The target was the CRISPR-associated endoribonuclease Cas2 from Cutibacterium.

Target sequence: MSRQPDEMAYLIAYDIVDDRRRDMVAKVLGGYGNRVQYSVFIVVCTKAALLRLRRKLTGVIDCEEDSILVALLGPDGGADLSVDWIGRSRRVFDDAPVIV

Starting minibinder sequence: MSKSEKFLEKFLEEDEVFSPEVKIVIRSLFHIRERRSKKSFTPEEIKEILEEARKEPNPKSSILKIVELLAEYQ

The two are predicted to dock like this:
Amino acid sequence: MSRQPDEMAYLIAYDIVDDRRRDMVAKVLGGYGNRVQYSVFIVVCTKAALLRLRRKLTGVIDCEEDSILVALLGPDGGADLSVDWIGRSRRVFDDAPVIV
Amino acid sequence: MSKSEKFLEKFLEEDEVFSPEVKIVIRSLFHIRERRSKKSFTPEEIKEILEEARKEPNPKSSILKIVELLAEYQ
Repeated sequence: MSRQPDEMAYLIAYDIVDDRRRDMVAKVLGGYGNRVQYSVFIVVCTKAALLRLRRKLTGVIDCEEDSILVALLGPDGGADLSVDWIGRSRRVFDDAPVIV
Repeated sequence: MSKSEKFLEKFLEEDEVFSPEVKIVIRSLFHIRERRSKKSFTPEEIKEILEEARKEPNPKSSILKIVELLAEYQ
């Protein structure tokens, strides 16, 4: 399979609370790319395909509980990196609301 | 915050090689790996992984090296 000129590589990593939803997310991502680690996929696709993927994932997850990190790795060998979130943004994975 | 998470945050706070965006990805990768496997990384293991990732020539290579190395730990 040859890479199209407008395809980008994305790292997609997810933290899904519910086992059923987590399995569904993995299944959706498996149709777009390859698992490289527990809950981590690499997806090479166009921006249009990524938008479709985002819509599918949004329909599967609980946006209040679940988090999906989308990191644009750029073209193969590119230096640019950008990060976006689907669902709950998790810059720090701390669920404790009270600090003692 | 666990000892591993505290060490990771201190390492990333002091690091001048990784961009803020790469640091976000690093946090996510370690967090997810620890949650999905019962592995709790020691400060030494975290340092080893991140020092190897620092040697990579660009952010994509750094992130992929971390993914590779995390897969090797139990």

Every structure and outcome below was computed by a predictive model, and none was measured in a laboratory.

The first design put tryptophan in place of the binder's Glu21, and the predicted effect was strongly negative. The glutamate, in the binder's second helix, had rested against the target's Leu81 and Val83. With tryptophan there, the binder could not be placed reliably on the target, leaving no new contacts to examine. The large, rigid ring may have been too bulky for the site. The starting sequence was kept.

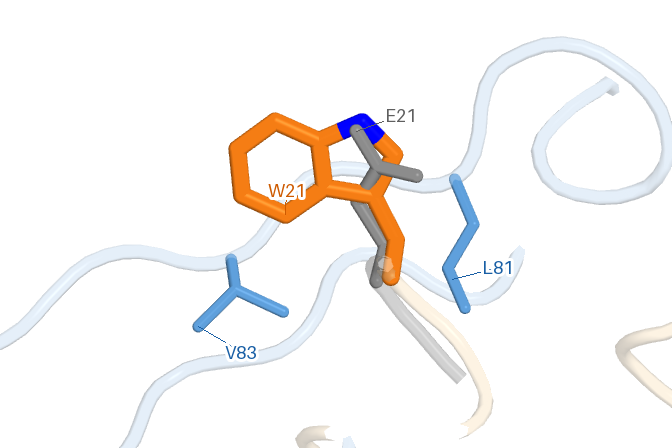
Tryptophan (orange) in place of the binder's Glu21 (gray), with the target's Leu81 and Val83 in blue. Only one of the repeated predictions is pictured each time, with dashes for its possible hydrogen bonds; the text goes by what most predictions agree on, which may be fewer bonds.

With phenylalanine in place of Ser28, also in the binder's second helix, the modelled interface improved greatly. The small serine had only grazed the target's Leu69, Trp85 and Phe93, whereas the ring lay against its Ala13, Tyr14, Asp15, Ser67, Leu69, Trp85 and Arg90. The contacts with Ala13 and Tyr14 had previously belonged to the binder's Ile32. Phenylalanine probably filled a partly hydrophobic hollow on the target's strands, burying surface that serine could not cover. This became the best design so far.

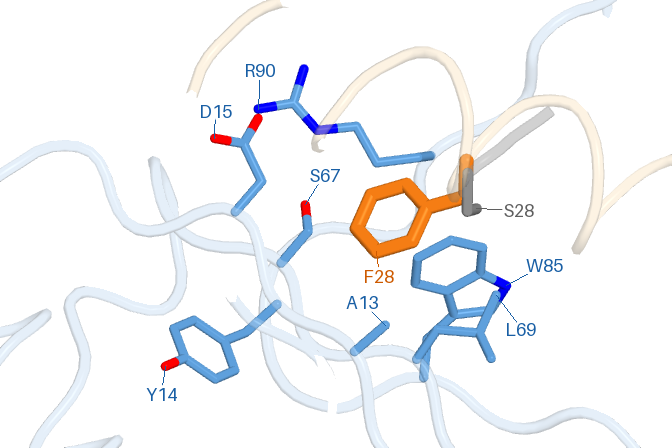
Phenylalanine in place of the binder's Ser28, with the target's Ala13, Tyr14, Asp15, Ser67, Leu69, Trp85 and Arg90.

Arginine in place of Lys60, in the binder's fourth helix, left the prediction essentially unchanged. Lysine had touched the target's Leu73 and Gly78 and formed a salt bridge with its Asp76. Arginine kept only the Leu73 contact, while elsewhere the binder's Met1 met the target's Phe93. The salt bridge apparently counted for little, as is common for charge pairs exposed to water. Lysine was retained.

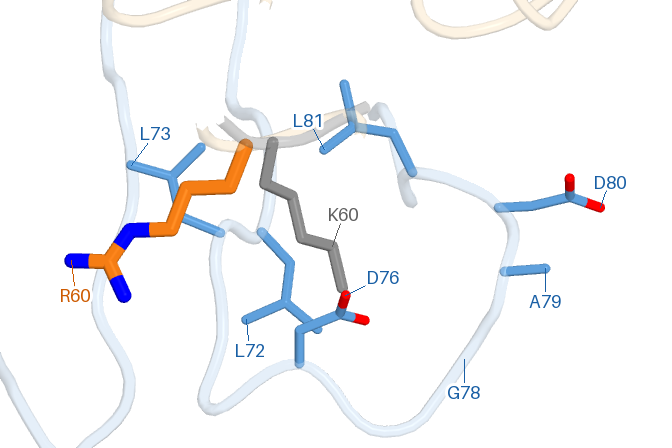
Arginine in place of the binder's Lys60, with target residues including Leu73, Asp76 and Gly78.

The next design had leucine in place of Arg27 in the binder's second helix, and the predicted effect was neutral. Arginine had reached Val92 and Phe93 in a target loop, but the shorter leucine made no lasting contact. Those loop contacts therefore seemed dispensable, although removing them brought no benefit, and the substitution was not carried forward.

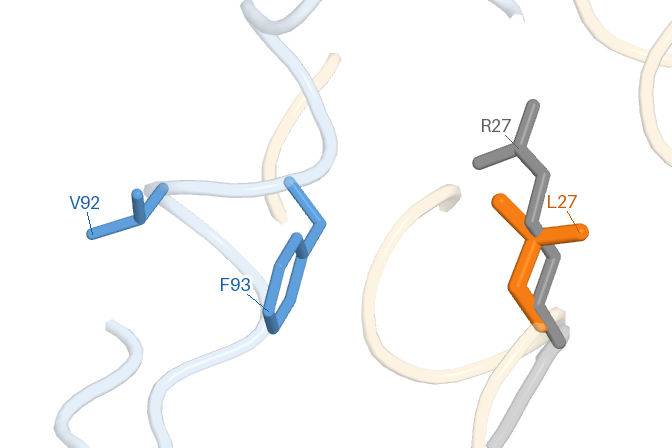
Leucine in place of the binder's Arg27, with the target's Val92 and Phe93.

Aspartate in place of the binder's Arg36 gave a design expected to be a stronger binder. From the second helix, arginine had leaned on the target's Tyr38 and Arg22, bringing positive charges close together. Aspartate stayed against Tyr38 and formed a hydrogen bond with the target's Ser39, while the binder's Glu21 eased away from the target's Leu81 and Val83. Relief of charge repulsion was a plausible cause of the gain, though this design alone could not separate it from the new hydrogen bond. The best design so far now carried both Phe28 and Asp36.

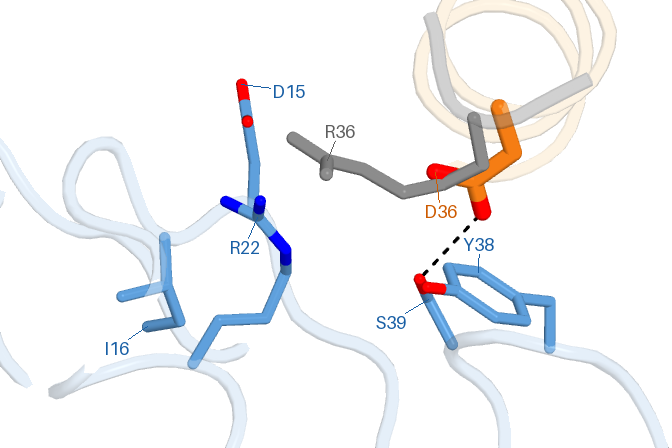
Aspartate in place of the binder's Arg36, with the target's Asp15, Ile16, Arg22, Tyr38 and Ser39.

When proline was put in place of the neighbouring Arg35, the modelled interface deteriorated. This binder arginine had lain against the target's Asp15, forming a salt bridge with it and hydrogen bonds to the target's Ser39 and Tyr14 backbone. Proline had no consistent partner, and the bond from the binder's Asp36 to Ser39 also disappeared. New contacts from the binder's His31 and Val67 to the target's Phe93 and Val36, respectively, did not compensate. The lost polar network probably mattered, and proline, which lacks a backbone amide hydrogen, may also have disturbed the helix. Arg35 stayed.

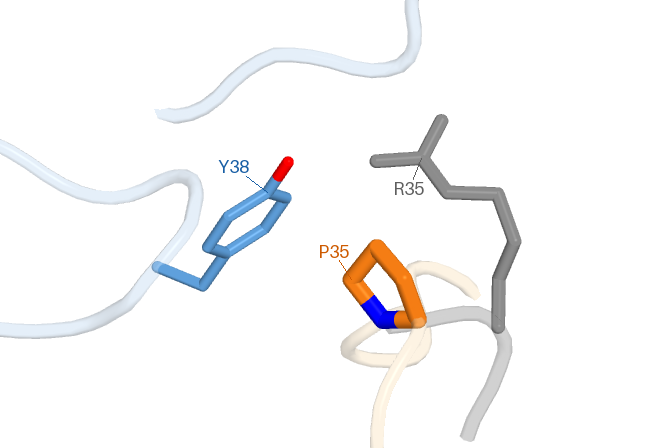
Proline in place of the binder's Arg35, with the earlier binder superimposed on the new pose and the target's Tyr38 shown.

Isoleucine in place of the binder's Asp36 was expected to bind about as well as the best design so far. It preserved the contact with the target's Tyr38 but gave up the hydrogen bond to its Ser39. Elsewhere, the binder's Glu9 and His31 settled against the target's Phe93 and Asp15, respectively, and the binder's Val67 lost its backbone hydrogen bond to the target's Gln37. Since an uncharged side chain served as well as aspartate, the earlier gain probably came mostly from removing arginine. Asp36 was kept.

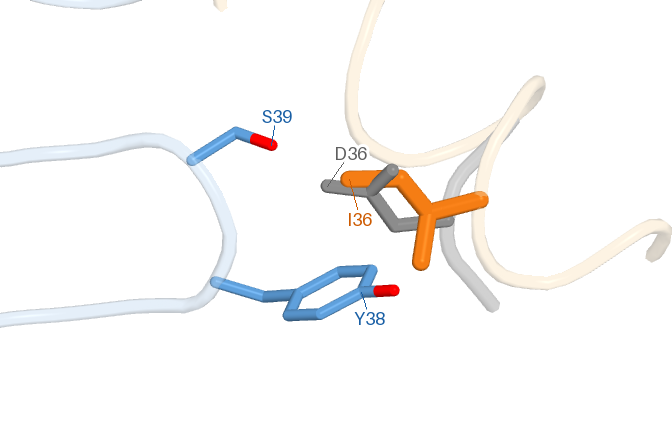
Isoleucine in place of the binder's Asp36, with the target's Tyr38 and Ser39.

For asparagine in place of His31, in the binder's second helix, the predicted effect was negative. Both residues formed a hydrogen bond to the target's Asp15, so the presence of that bond did not explain the difference. The binder's Ile24 parted from the target's Trp85, while its Glu21 and Val67 gained contacts with the target's Val83 and Leu11, respectively. The smaller amide may have required a less favorable seating of the helix. Histidine was retained.

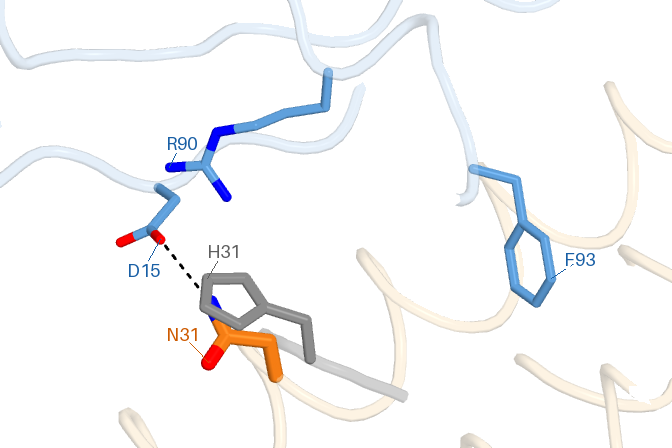
Asparagine in place of the binder's His31, with the target's Asp15, Arg90 and Phe93.

Serine in place of the binder's Met1 made no appreciable difference to the modelled interface. Neither residue held a persistent contact with the target, as might be expected in a loop at the tip of the chain. The substitution was set aside.

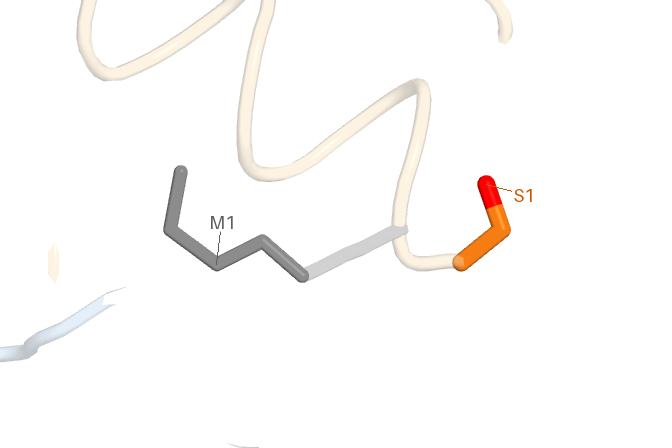
Serine in place of the binder's Met1, with the earlier binder superimposed on the new pose and no target residue near enough to draw.

Another design placed isoleucine in place of the binder's Glu21, with a neutral predicted effect. In the best design so far, glutamate only brushed the target's Leu81 and Val83. Isoleucine sat against the target's Leu81 and Ser82, while the binder's Ile24 lost touch with the target's Trp85. A medium-sized hydrophobic residue was thus tolerated, suggesting that tryptophan's difficulty in the starting sequence had been size or shape. Glu21 remained.

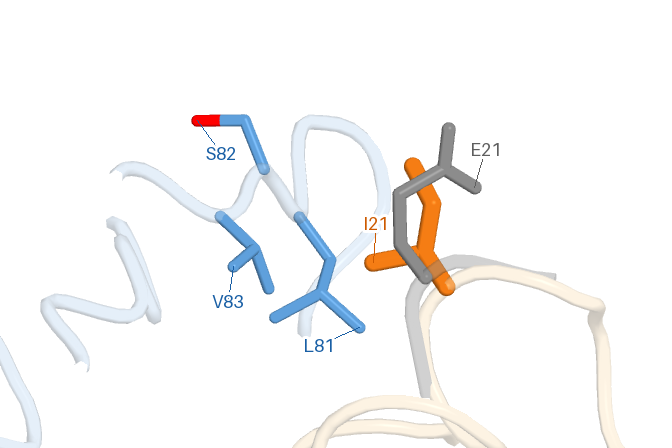
Isoleucine in place of the binder's Glu21, with the target's Leu81, Ser82 and Val83.

A design with isoleucine in place of the binder's Phe28 was expected to be a weaker binder. Isoleucine still reached the target's Trp85 and Arg90, but not its Ala13, Tyr14, Asp15, Ser67 or Leu69. The binder's Ile32 shifted from Asp15 back to Ala13 and Tyr14, its Ile24 left Trp85, and its Glu21 regained the target's Leu81. Hydrophobic character alone seemed insufficient, presumably because a short, branched side chain could not span the hollow as the flat ring did. Phe28 was kept.

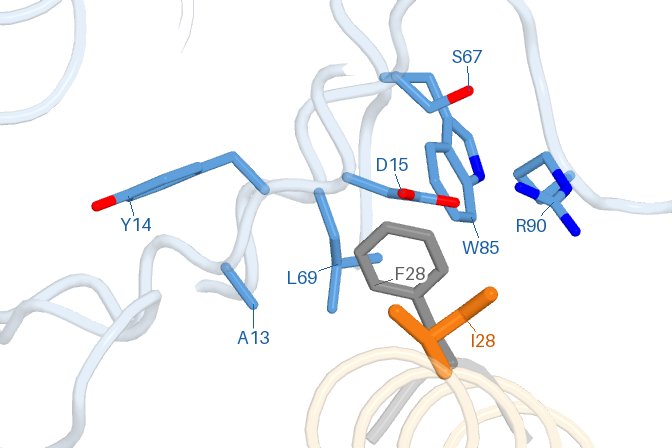
Isoleucine in place of the binder's Phe28, with the target's Ala13, Tyr14, Asp15, Ser67, Leu69, Trp85 and Arg90.

With leucine in place of Glu5, in the binder's first helix, the modelled interface neither improved nor deteriorated. Neither side chain engaged the target consistently. Farther away, the binder's Ser19 gained a hydrogen bond to the target's Asp80, and its Glu21 met the target's Leu81 and Val83, without evident benefit. The substitution was not adopted.

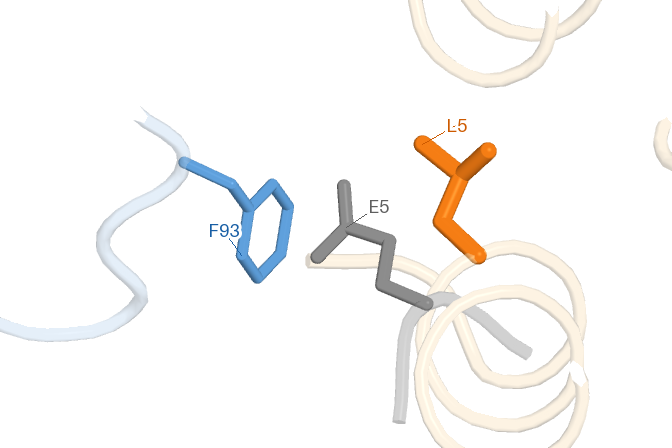
Leucine in place of the binder's Glu5, with the target's Phe93.

Arginine in place of Ile24, in the binder's second helix, had a negative predicted effect. Isoleucine had rested on the target's Trp85, whereas arginine reached to the target's Asp94 and formed a salt bridge. The binder's Glu21 and Val67 also picked up the target's Val83 and Leu11, respectively. The new charge pair probably failed to repay the cost of placing a strongly hydrated side chain beside a hydrophobic surface. Ile24 stayed.

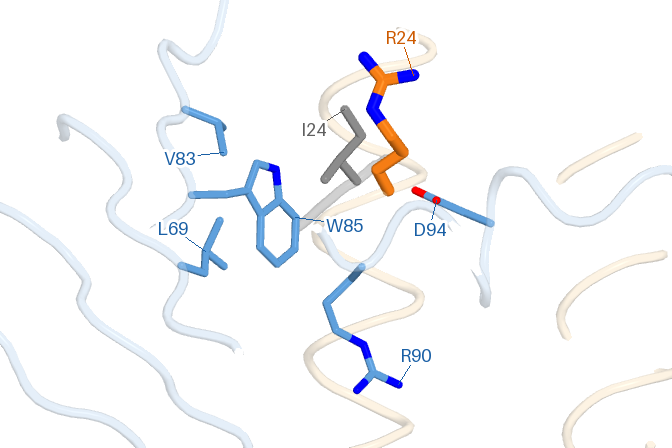
Arginine in place of the binder's Ile24, with the target's Leu69, Val83, Trp85, Arg90 and Asp94.

Threonine in place of Ile63, in the binder's fourth helix, left expected binding about the same. Isoleucine had only skimmed the target's Leu11, Leu73 and Leu81, and threonine made firmer contact with Leu81. The binder's Ser19 and Glu21 gained contacts in the target's loop at Asp80 and Leu81, while its Ile24 and Val67 lost their respective links to the target's Trp85 and Gln37. These shifts either balanced or mattered little, and isoleucine was retained.

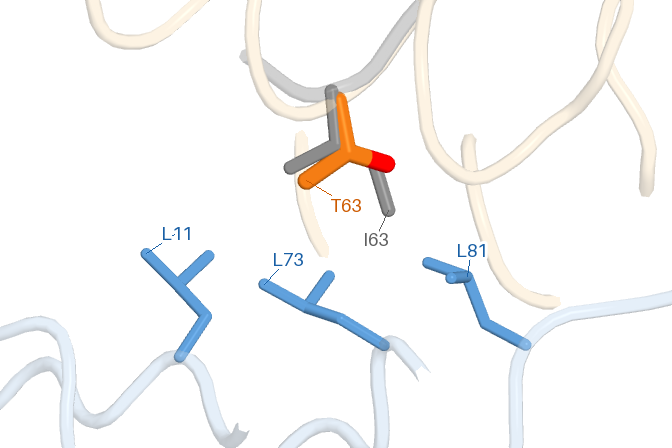
Threonine in place of the binder's Ile63, with the target's Leu11, Leu73 and Leu81.

For asparagine in place of Arg33, in the binder's second helix, the predicted effect was neutral. Arginine had lain against the target's Gln37, which the shorter asparagine scarcely reached. The binder's Ile24 and Val67 again lost their links to the target's Trp85 and Gln37, and its Ser19 formed a hydrogen bond with the target's Asp80. Close contact with Gln37 appeared inessential, and the best design so far stood.

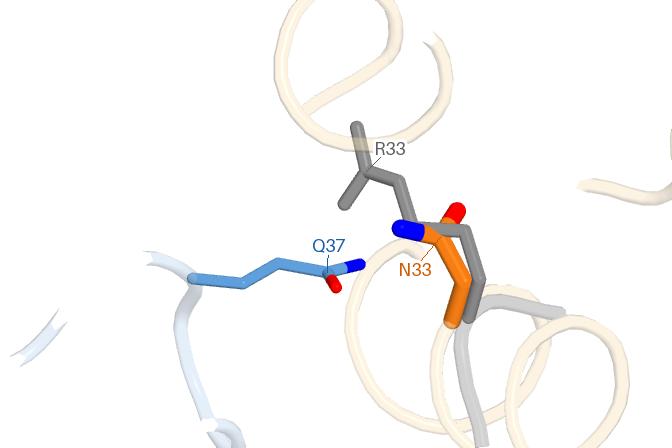
Asparagine in place of the binder's Arg33, with the target's Gln37.

Isoleucine in place of the binder's Glu5 left the modelled interface much as it was. Like glutamate and leucine at this position, it found no regular partner on the target, so its hydrophobic surface probably had nothing there to cover. Glutamate was kept.

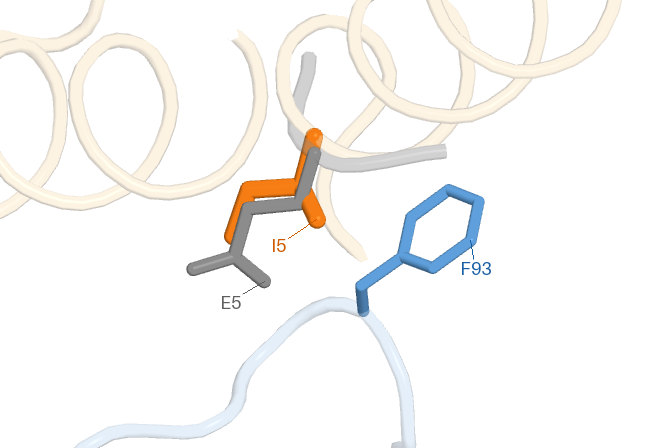
Isoleucine in place of the binder's Glu5, with the target's Phe93.

With phenylalanine in place of Val22, in the binder's second helix, the modelled interface deteriorated. Both side chains touched the target's Leu81. The binder's Ile24 lost contact with the target's Trp85, but neutral designs had shown that loss too, so the contacts did not explain the result. The ring may simply have been too large for a site that suited valine. The substitution was discarded.

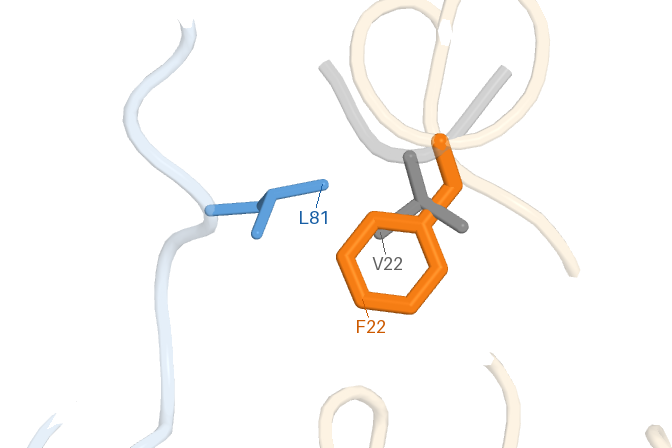
Phenylalanine in place of the binder's Val22, with the target's Leu81.

The best design overall combined phenylalanine in place of Ser28 with aspartate in place of Arg36. Its interface was predicted with confidence, and it was expected to be a much stronger binder than the starting design.

Final sequence: MSKSEKFLEKFLEEDEVFSPEVKIVIRFLFHIRERDSKKSFTPEEIKEILEEARKEPNPKSSILKIVELLAEYQ

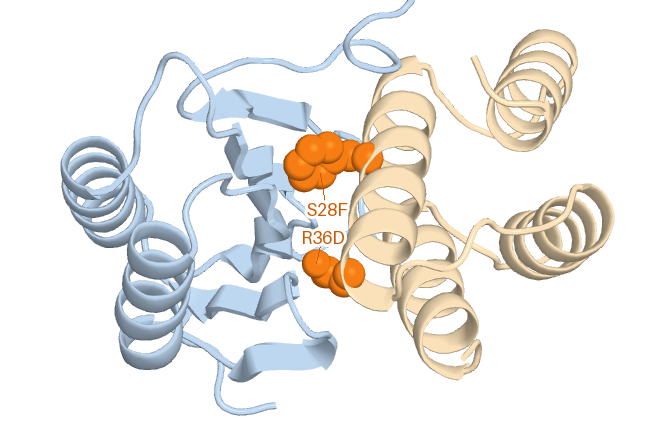
The whole final complex, with the target in pale blue, the binder in pale orange and the binder's substituted Phe28 and Asp36 side chains as orange spheres.

The predictions favored a binder whose second helix carried the interface. Above all, they favored an aromatic ring at binder position 28, where phenylalanine spanned the target's surface from Ala13 and Tyr14 to Leu69 and Trp85. Beside it lay compact hydrophobic residues: the binder's Val22, Ile24 and untested Val25 met the target's Leu81, Trp85 and Leu69, respectively. Around the target's Asp15, the preferred polar partners were the binder's His31 and Arg35, while binder position 36, near the target's Arg22, did better with an acidic or uncharged side chain than with arginine.

The choices to avoid in the binder, by the same predictions, were bulky rings at positions 21 and 22, a positive charge at 24 or 36, smaller side chains at 28 and 31, and proline at 35. The substitutions tried at positions 1, 5, 27, 33, 60 and 63 made little difference to expected binding.